# An antibody against a helix-turn-helix protein, step by step

The surface covered by this antibody Fv had two chemical characters: a helix near the target's N-terminus, rich in lysine and arginine, and an acidic stretch near its C-terminus, with loops bordering them. The target was a DNA-binding helix-turn-helix protein from the Terrabacteria group, possibly just one domain of it. All structures and outcomes here came from prediction rather than measurement, and real binding could differ.

Target sequence: MNKYEVNIYDQIARNIKKYRHEAGITQAVLAERVGVSHEFIRRIESKKGAKTFSVDTIWKISLALNIEVGKLFEIDIDEVVNS

Starting design: VH: QVQLVQSGAEVKKPGSSVKVSCKASGGAIFFSGLSWVRQAPGQGLEWMGWINIDYDRDNYAQKFQGRVIITADESSNTAYMELNSLKSEDTAVYYCAKRKERGANSKDKETDRALPIWGQGTMVTVSS VL: DIVLTQTPLSLPVSLGDQASISCRSSQSLLDSDGNTYLHWYLQKPGQSPKLLIYKVSNRFSGVPDRFSGSGSGTDFTLKISRVEAEDLGVYFCSQGYRPGTYTFGAGTKLELK

Computed backbone of the complex, before any changes:
């Protein structure tokens, strides 16, 4: 039986990076729209280190990316489970 | 929109290794899984393995475990397949193939687990 | 491992004929999510495979409506209502039932008599 092995903040961060790339904007532009530092976005998109952020920040990011906030929580089970 | 362009044909001797590249354009290689599939002359398609760089996951067909290494480099937007200890039976066209991601606001039908995006193929000939 | 068995391996036709290709799976491809992950590809001579039908019966973008897929569980069929010259090539069924694992049938060569 395969199980989730993904931290939810890591998944949110992966979705942020994905949808930022889809929108065609830089980390700096996203940071400006959200009202956070460029370093904050850079740290989120890094594969290293523990990361957490507030629901308010998640909401603001969804607005800056012009997507429904629920898209940031989506998990593609086919990409995360062991075979 | 995503296009996969593979490295050129190679001629190899038995016992050597080959490393085929697959570069993506029009989209990132690392947000969804990428597979390698081969086809010997006159034969069918044979799945070799798969990688997702974002989730740090890979999986290999049992036949190729121990001989194939699939890697990817996010900065160059390129995936690689290395096949070691080559034999004449490894003469084949090697394809990279990729899942299509569903966009944030897309209403396109899902092609989940299907492989709609294929590279042009790379002929690898193993002969003495 | 899931084995896909295609019949026939060679299908000679005349242009305008109806063609039917069978794919049988060694086990059910119905997932717990209610989807059946059985796909069809066409490989024309000298080309990469191209997706025709995904999840049994859904035509991929740009695929003519003369192609139709059907089936359930372990038995699947691809039909071409009127074969055209551009339809010649090798047809593969494929399964993606398990994440990150794909299997292909041996192929069915659609060729002129």
């Amino acid at each position: 039986m395969n199980k989730y092995e993904v931290n939810i903040y890591d998944q949110i961060a992966r979705n942020i990076k994905k949808y930022r790339h889809e929108a065609g904007i830089t980390q700096a532009v996203l940071a400006e729209r959200v009202g956070v530092s460029h370093e904050f976005i850079r740290r989120i998109e890094s594969k290293k280190g523990a990361k957490t952020f507030s629901v308010d920040t998640i909401w603001k990011i969804s607005l800056a990316l012009n997507i429904e906030v629920g898209k940031l929580f989506e998990i593609d089970i086919d990409e995360v489970v062991n075979s | 929109q995503v296009q996969l362009v593979q490295s050129g044909a190679e001629v190899k001797k038995p016992g050597s290794s080959v490393k085929v590249s697959c570069k993506a354009s029009g989209g990132a290689i690392f947000f969804s899984g990428l597979s390698w599939v081969r086809q010997a002359p006159g034969q069918g398609l044979e799945w070799m393995g798969w990688i997702n760089i974002d989730y740090d996951r890979d999986n290999y067909a049992q036949k190729f475990q121990g001989r194939v290494i699939i890697t990817a480099d996010e900065s160059s937007n390129t995936a690689y397949m290395e096949l070691n200890s080559l034999k004449s039976e490894d003469t084949a066209v090697y394809y990279c193939a990729k899942r299509k991601e569903r966009g944030a606001n897309s209403k396109d039908k899902e092609t989940d687990r299907a492989l709609p995006i294929w590279g042009q193929g790379t002929m690898v000939t193993v002969s003495s | 491992d899931i084995v896909l068995t295609q019949t026939p391996l060679s299908l000679p036709v005349s242009l305008g004929d109806q063609a039917s290709i069978s794919c049988r799976s060694s086990q059910s491809l119905l997932d717990s999510d209610g989807n059946t992950y059985l796909h069809w590809y066409l490989q024309k001579p000298g080309q990469s495979p191209k997706l025709l039908i995904y999840k049994v019966s859904n035509r991929f973008s740009g695929v003519p409506d003369r192609f139709s897929g059907s089936g359930s569980g372990t038995d699947f069929t691809l039909k071409i209502s009127r074969v055209e010259a551009e339809d010649l090539g090798v047809y593969f069924c494929s399964q993606g039932y398990r994440p990150g694992t794909y299997t292909f049938g041996a192929g069915t060569k659609l060729e002129l008599k």

Residues are numbered sequentially along each chain, not by an antibody scheme. Antibody residues are marked heavy or light, and unmarked residues belong to the target. Each step was built on, and compared with, the working design, meaning the best one up to that point.

## CDR-H1 and the basic helix

Step 1, heavy F30E, left predicted binding about the same. Heavy Phe30 in CDR-H1 had rested against Lys17, and the glutamate formed a salt bridge with it instead. Lysine offers both a hydrocarbon stem and a charged tip, which may explain why either partner served. Elsewhere, heavy Glu74 in the framework paired with Lys47, while heavy Glu101 came off Lys18. The substitution was not kept.

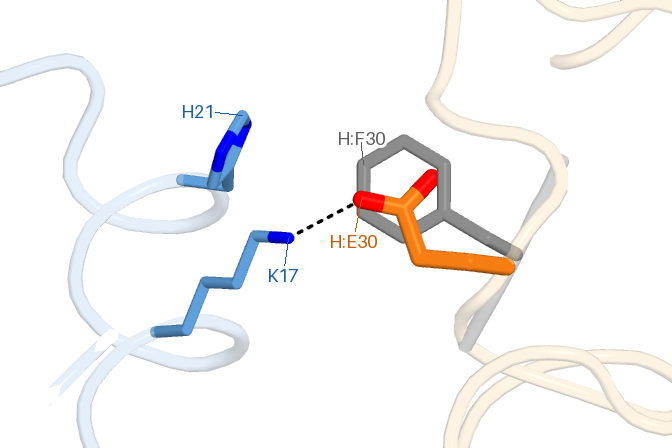
Heavy F30E near Lys17 and His21, with the old side chain in gray, the new one in orange and target residues in blue. These views use one predicted model apiece and draw its polar contacts as dashes; the text goes by what most predictions agree on, which may be fewer bonds.

Step 2 combined heavy G33N and heavy E101S, and was computed to be roughly neutral. Heavy Gly33 had hydrogen-bonded to Glu79 through its backbone, which asparagine could do equally well. In CDR-H3, the shorter heavy Ser101 only grazed Lys18, where the glutamate had packed, and heavy Trp50 lost its contact with Glu79. Those packing contacts seemed dispensable here, and the starting design remained the working design.

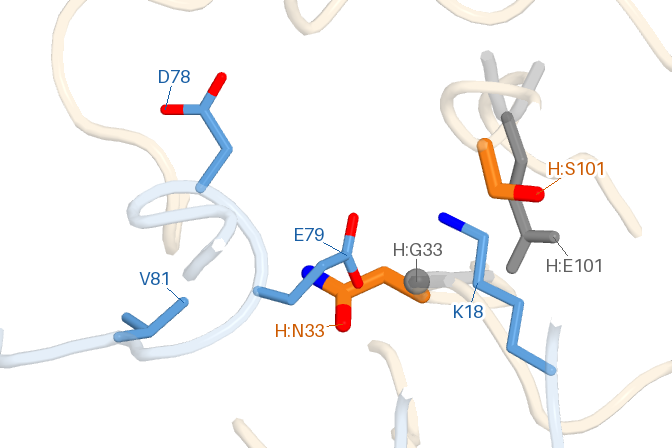
Heavy G33N and E101S, shown with Lys18, Asp78, Glu79 and Val81.

## The acidic tail and the tip of CDR-H3

In step 3, heavy R57V with heavy R113K was predicted to diminish binding. Heavy Arg57 in CDR-H2 had donated a hydrogen bond to the Val80 backbone, and heavy Arg113 in CDR-H3 had lain against Asp78 in a salt bridge. The variant could not be placed reliably, so its contacts were unknown. Valine's side chain cannot donate a hydrogen bond, and lysine lacks arginine's broad, flat guanidinium group, so either substitution might have loosened the hold on the tail. Both arginines stayed.

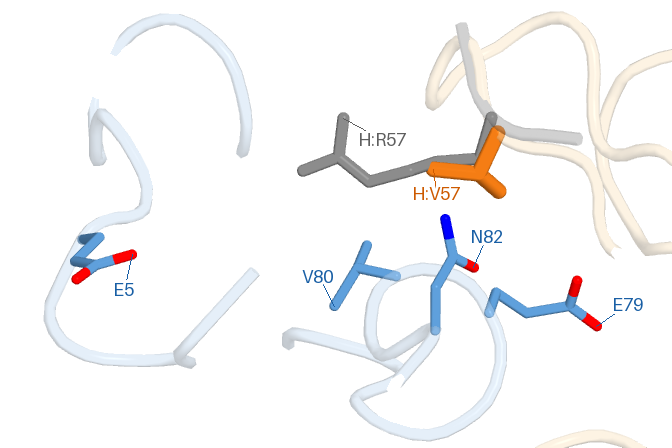
The site of heavy R57V, with Glu5, Glu79, Val80 and Asn82.

Heavy A28S and heavy N105R, made together in step 4, were predicted to boost binding. Neither alanine nor serine at heavy position 28 had a lasting target contact, and heavy Arg105 bonded to the Asn66 backbone just as the asparagine had. The differences lay elsewhere: heavy Asp54 gained a salt bridge with Arg14, the heavy Ser106 backbone bonded to Lys71, and heavy Thr111 bonded to Asp78. Packing by heavy Trp50 and heavy Glu101 was lost. A small resettling of the loops may have been responsible, though neither substitution could be credited alone. Both entered the working design.

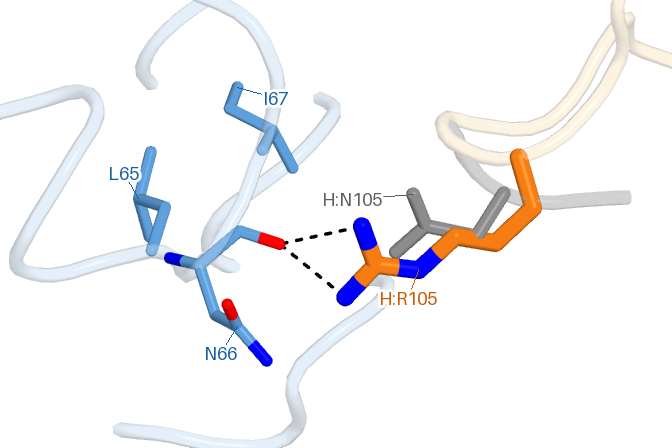
Heavy N105R beside Leu65, Asn66 and Ile67.

Step 5, heavy E101R plus heavy A104S, underperformed in silico. Heavy Arg101 formed a salt bridge with Glu22, where the glutamate now had no consistent partner. Heavy Ala104 had nestled against Tyr19 and Ile67 while its backbone bonded to Glu22; serine added another bond to Glu22 but gave up Ile67. Heavy Thr111 also left Asp78. New polar contacts must repay the cost of shedding water, and these perhaps did not make up for the lost nonpolar fit. The pair was discarded.

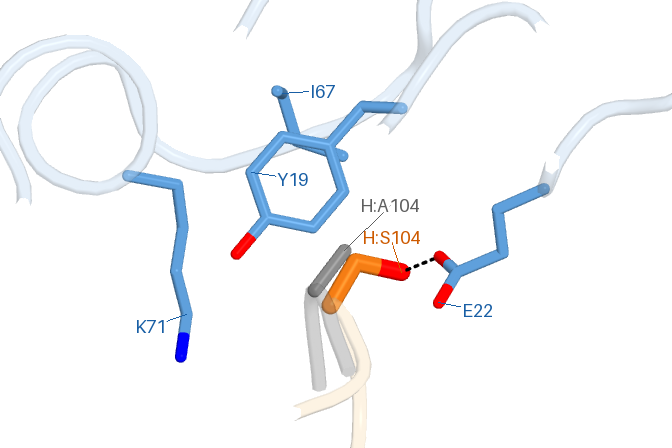
Heavy A104S among Tyr19, Glu22, Ile67 and Lys71.

## Around Arg14, Glu79 and Glu22

With heavy S32G and heavy D54S, step 6 was predicted to bind more weakly. Heavy position 32 in CDR-H1 only brushed Glu79, before and after. Heavy Asp54 in CDR-H2 had packed against Arg14 and balanced its charge, whereas the neutral serine hardly reached it. Heavy Tyr55 found the Asp76 backbone and heavy Glu101 paired with Lys18, but heavy Ser106 and heavy Thr111 lost their holds on Lys71 and Asp78. These losses may have outweighed the gains, and neither substitution was adopted.

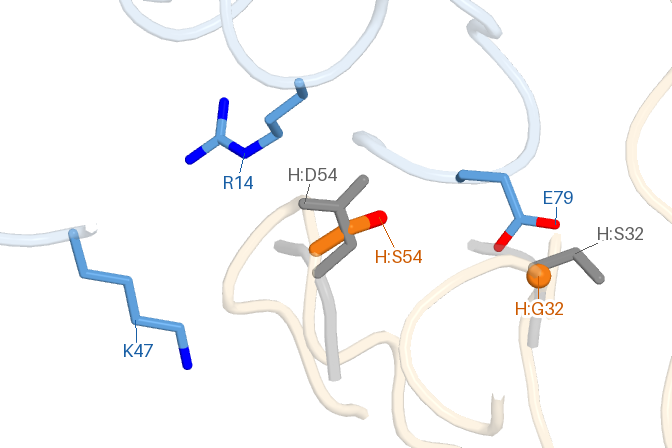
Heavy D54S and S32G, drawn with Arg14, Lys47 and Glu79.

Step 7 made heavy S32G alone, and was computed to be strongly unfavorable. The marginal contact with Glu79 was unchanged, so the contacts did not explain the drop. The drop was also larger than in step 6, which meant the earlier loss could not simply be blamed on heavy D54S. The working design kept its serine.

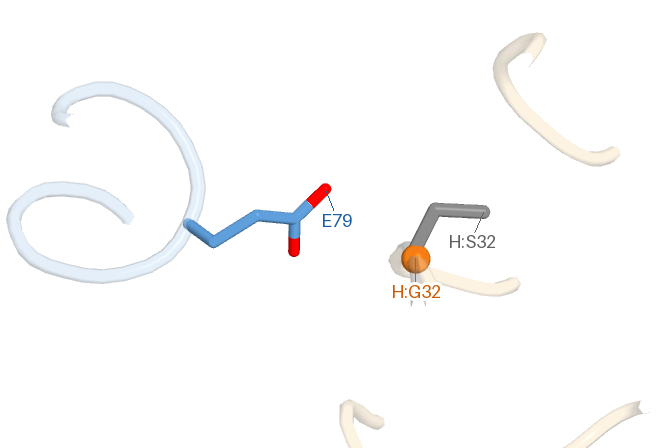
Heavy S32G next to Glu79.

In step 8, heavy D54S with light D31S was predicted to diminish binding. Light position 31 in CDR-L1 stayed out of regular contact either way. Heavy Ser54 again lacked the salt bridge, only skimming Arg14 and Lys47, while heavy Arg57 released the Val80 backbone and heavy Thr111 released Asp78. The result was consistent with a useful charge pair at Arg14, without isolating its effect. This pair was also set aside.

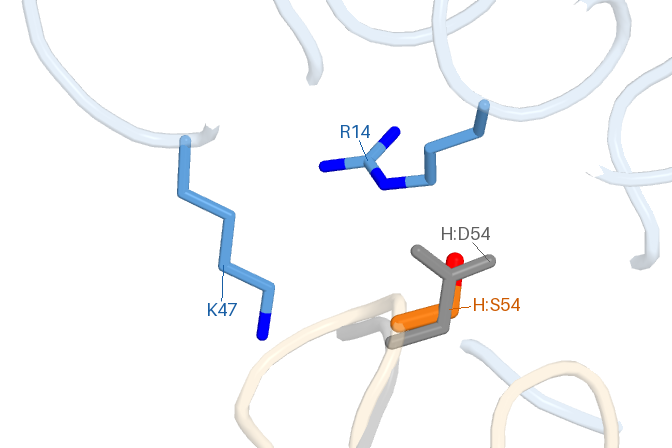
Heavy D54S with Arg14 and Lys47.

Step 9 joined heavy S32G to heavy G103S and outperformed the working design in silico. Heavy Gly103 had only hovered near Tyr19, Glu22 and Lys71, but serine supplied a hydroxyl and formed a hydrogen bond to Glu22. Heavy Gly32 drifted away from Glu79. Heavy Tyr55 bonded to Asp76, and heavy Asp54 added a backbone bond to Arg14 while coming close to the like-charged Asp76. In exchange, heavy Gly33 and heavy Arg99 lost their links to Glu79, and heavy Arg57 its bond to Val80.

Since heavy S32G alone had fared so poorly, the comparison pointed to heavy G103S as the helpful substitution, at least alongside that glycine. It may have both anchored and stiffened CDR-H3. Both substitutions were carried forward.

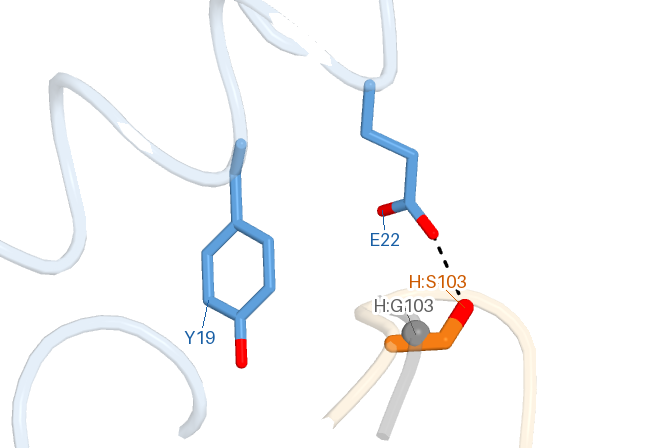
Heavy G103S beside Tyr19 and Glu22.

## CDR-H2 and the third loop of each chain

For heavy I53N with heavy Y55A, step 10, the prediction was much weaker binding. Heavy Ile53 had bonded to Lys47 through its backbone. Heavy Tyr55 had spanned both halves of the site, hydrogen-bonding to Gln11 and Asp76 and packing against Arg14, Asp76, Glu79 and Val80. No dependable arrangement emerged for the variant. Alanine could replace neither ring nor hydroxyl, making it the likelier cause, although heavy I53N might have contributed. Neither was retained.

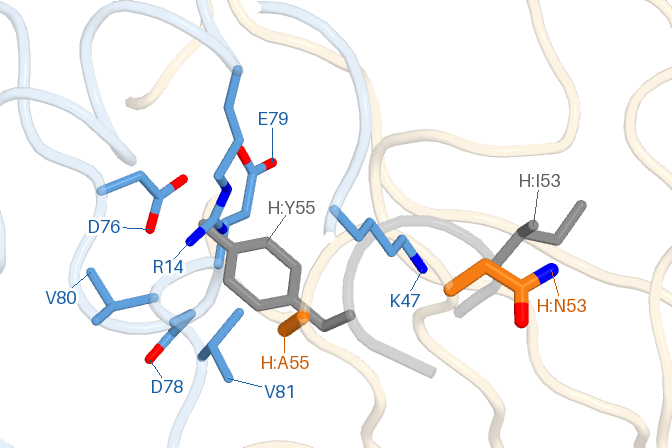
Heavy Y55A and I53N, with Arg14, Lys47, Asp76, Asp78, Glu79, Val80 and Val81.

Light R98K in step 11 made little difference to predicted binding. The arginine in CDR-L3 had bonded to the Asn82 backbone; lysine made no persistent contact, but the neighboring light Pro99 settled against Asn82. This bond at the edge of the site appeared replaceable, and the working design was left as it was.

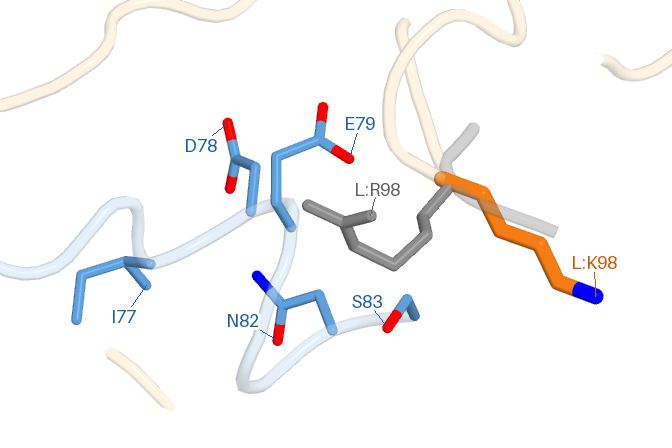
Light R98K near Ile77, Asp78, Glu79, Asn82 and Ser83.

Step 12, heavy D54E with heavy S103A, underperformed by a wide margin in silico. The longer heavy Glu54 still packed on Arg14, but lost the salt bridge and backbone bond there and paired with Lys18 instead. Heavy Ala103, lacking a hydroxyl, gave up Glu22 and bonded to Lys71 through its backbone. Heavy Arg57 traded its Glu79 salt bridge for the Val80 backbone, and heavy Arg99 regained Glu79, while packing of heavy Asp56 on Lys47 and heavy Ala104 on Ile67 disappeared. Preserving charge or small size apparently did not preserve the fit, though the two effects could not be separated. Both substitutions were dropped.

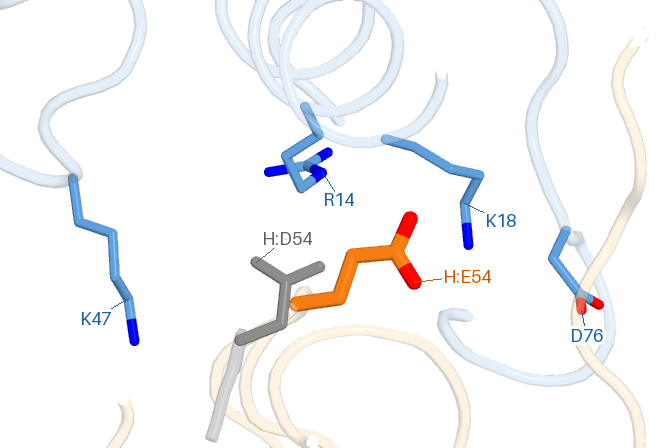
Heavy D54E, shown with Arg14, Lys18, Lys47 and Asp76.

Heavy S103T and heavy R105Y, in step 13, were computed to be highly unfavorable. Heavy Ser103 had held Glu22, and heavy Arg105 had by then been bonding to the Leu65 backbone. The variant's position was too uncertain to read new contacts from it. Threonine's extra methyl group might have crowded the loop, or the rigid tyrosine might have failed to reach a backbone carbonyl. The working design did not change.

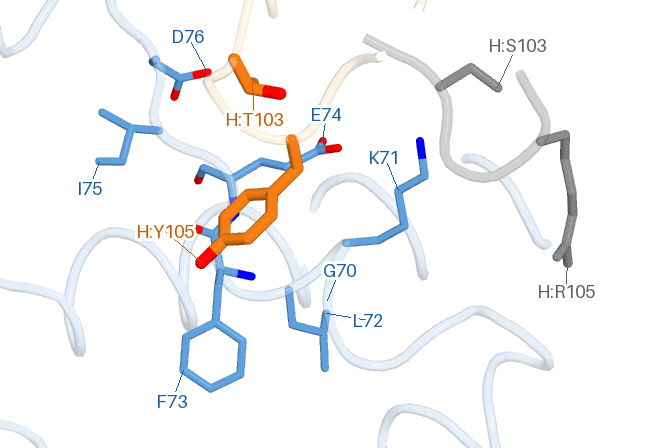
Heavy R105Y and S103T, with the variant laid onto the earlier design's pose beside Gly70, Lys71, Leu72, Phe73, Glu74, Ile75 and Asp76.

Step 14 paired heavy F31L with heavy R102G and was predicted to diminish binding sharply. Heavy Phe31 had covered Lys17, Lys18 and His21. Heavy Arg102, despite lying near the positive Lys18, had hydrogen-bonded to Asn15 and Tyr19 and formed salt bridges with the target's Glu74 and Asp76. The variant had no well-defined placement. Glycine removed the side chain behind that whole network and leucine offered less flat surface, so either could have mattered. The pair went no further.

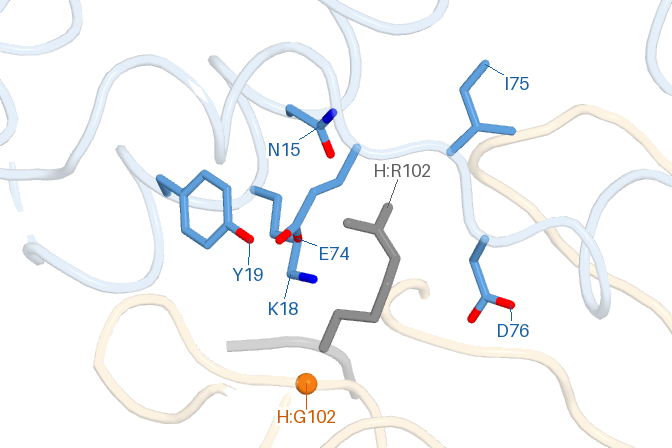
Heavy R102G, with the target's Asn15, Lys18, Tyr19, Glu74, Ile75 and Asp76.

Heavy Y55N alone, step 15, was predicted to bind far more weakly. As in step 10, the variant could not be positioned with confidence, but here the loss traced to the tyrosine. Asparagine can form hydrogen bonds, yet was probably too short to link Gln11 with Asp76 and too small to fill the space between Arg14 and the tail. Heavy Tyr55 stayed.

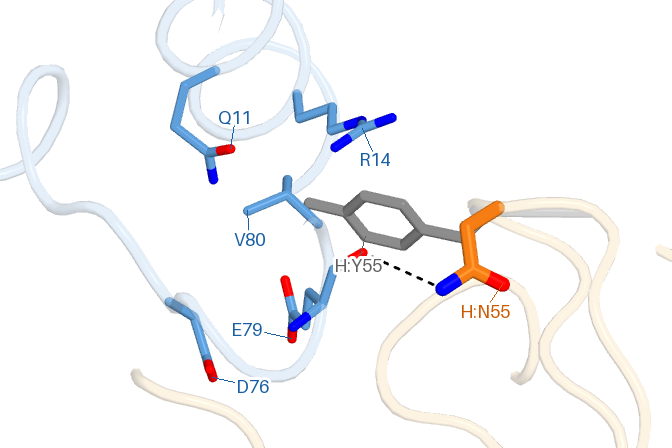
Heavy Y55N among Gln11, Arg14, Asp76, Glu79 and Val80.

In step 16, light G100P was predicted to boost binding. Neither glycine nor proline made sustained contact with the target, so direct contacts offered no explanation. Proline restricts the backbone, and it may have steadied CDR-L3, where light Pro99 lay against Asp78. The substitution joined the working design.

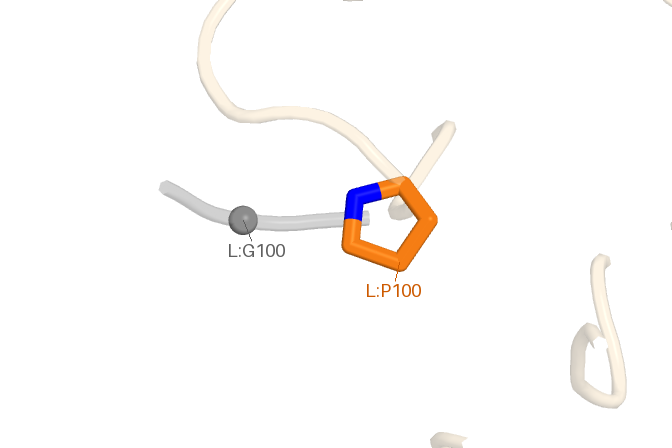
Light G100P, with the old binder laid onto the new pose and no target residue close enough to be drawn.

## The interface as a whole

The best design overall carried heavy A28S, S32G, G103S and N105R, together with light G100P. It far outperformed the starting design in silico, and its interface was modelled with confidence.

Final design: VH: QVQLVQSGAEVKKPGSSVKVSCKASGGSIFFGGLSWVRQAPGQGLEWMGWINIDYDRDNYAQKFQGRVIITADESSNTAYMELNSLKSEDTAVYYCAKRKERSARSKDKETDRALPIWGQGTMVTVSS VL: DIVLTQTPLSLPVSLGDQASISCRSSQSLLDSDGNTYLHWYLQKPGQSPKLLIYKVSNRFSGVPDRFSGSGSGTDFTLKISRVEAEDLGVYFCSQGYRPPTYTFGAGTKLELK

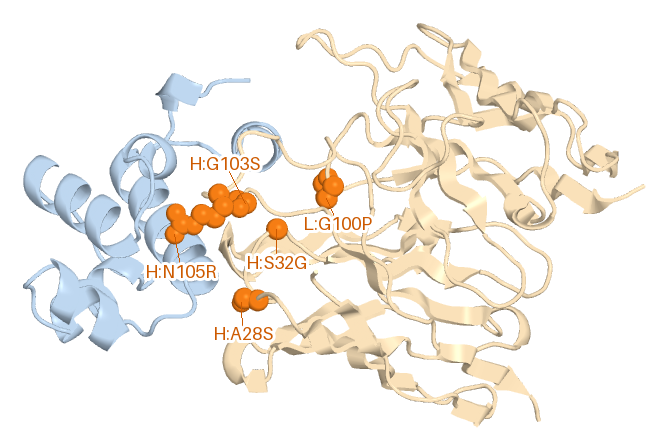
The whole final complex, with the target in pale blue, the binder in pale orange and side chains that differ from the start as orange spheres.

The predictions favored a binder that gripped the basic helix and the acidic tail together, mostly through its heavy chain. The clearest requirement was at heavy position 55, where tyrosine provided a large ring with a hydroxyl between Gln11, Arg14 and Asp76. Less certain, because they rested on paired substitutions, were the preferences for a short acid at heavy 54 facing Arg14, an aromatic ring at heavy 31 over the helix, and arginines at heavy 57, 102 and 113 facing the tail's carboxylates.

At the tip of CDR-H3, the favored pattern was serine at heavy 103 for Glu22, a small nonpolar alanine at heavy 104 for Tyr19 and Ile67, and a long hydrogen-bond donor at heavy 105 for the Leu65 and Asn66 backbone. Proline was favored at light 100, just off the interface, while heavy 30 and light 98 tolerated the alternatives tried.

The predictions argued against shrinking heavy Tyr55, introducing heavy Gly32 without heavy Ser103, or stripping arginines from the acidic tail. They also cautioned against assuming that a conservative swap, or one more salt bridge, would suit this surface.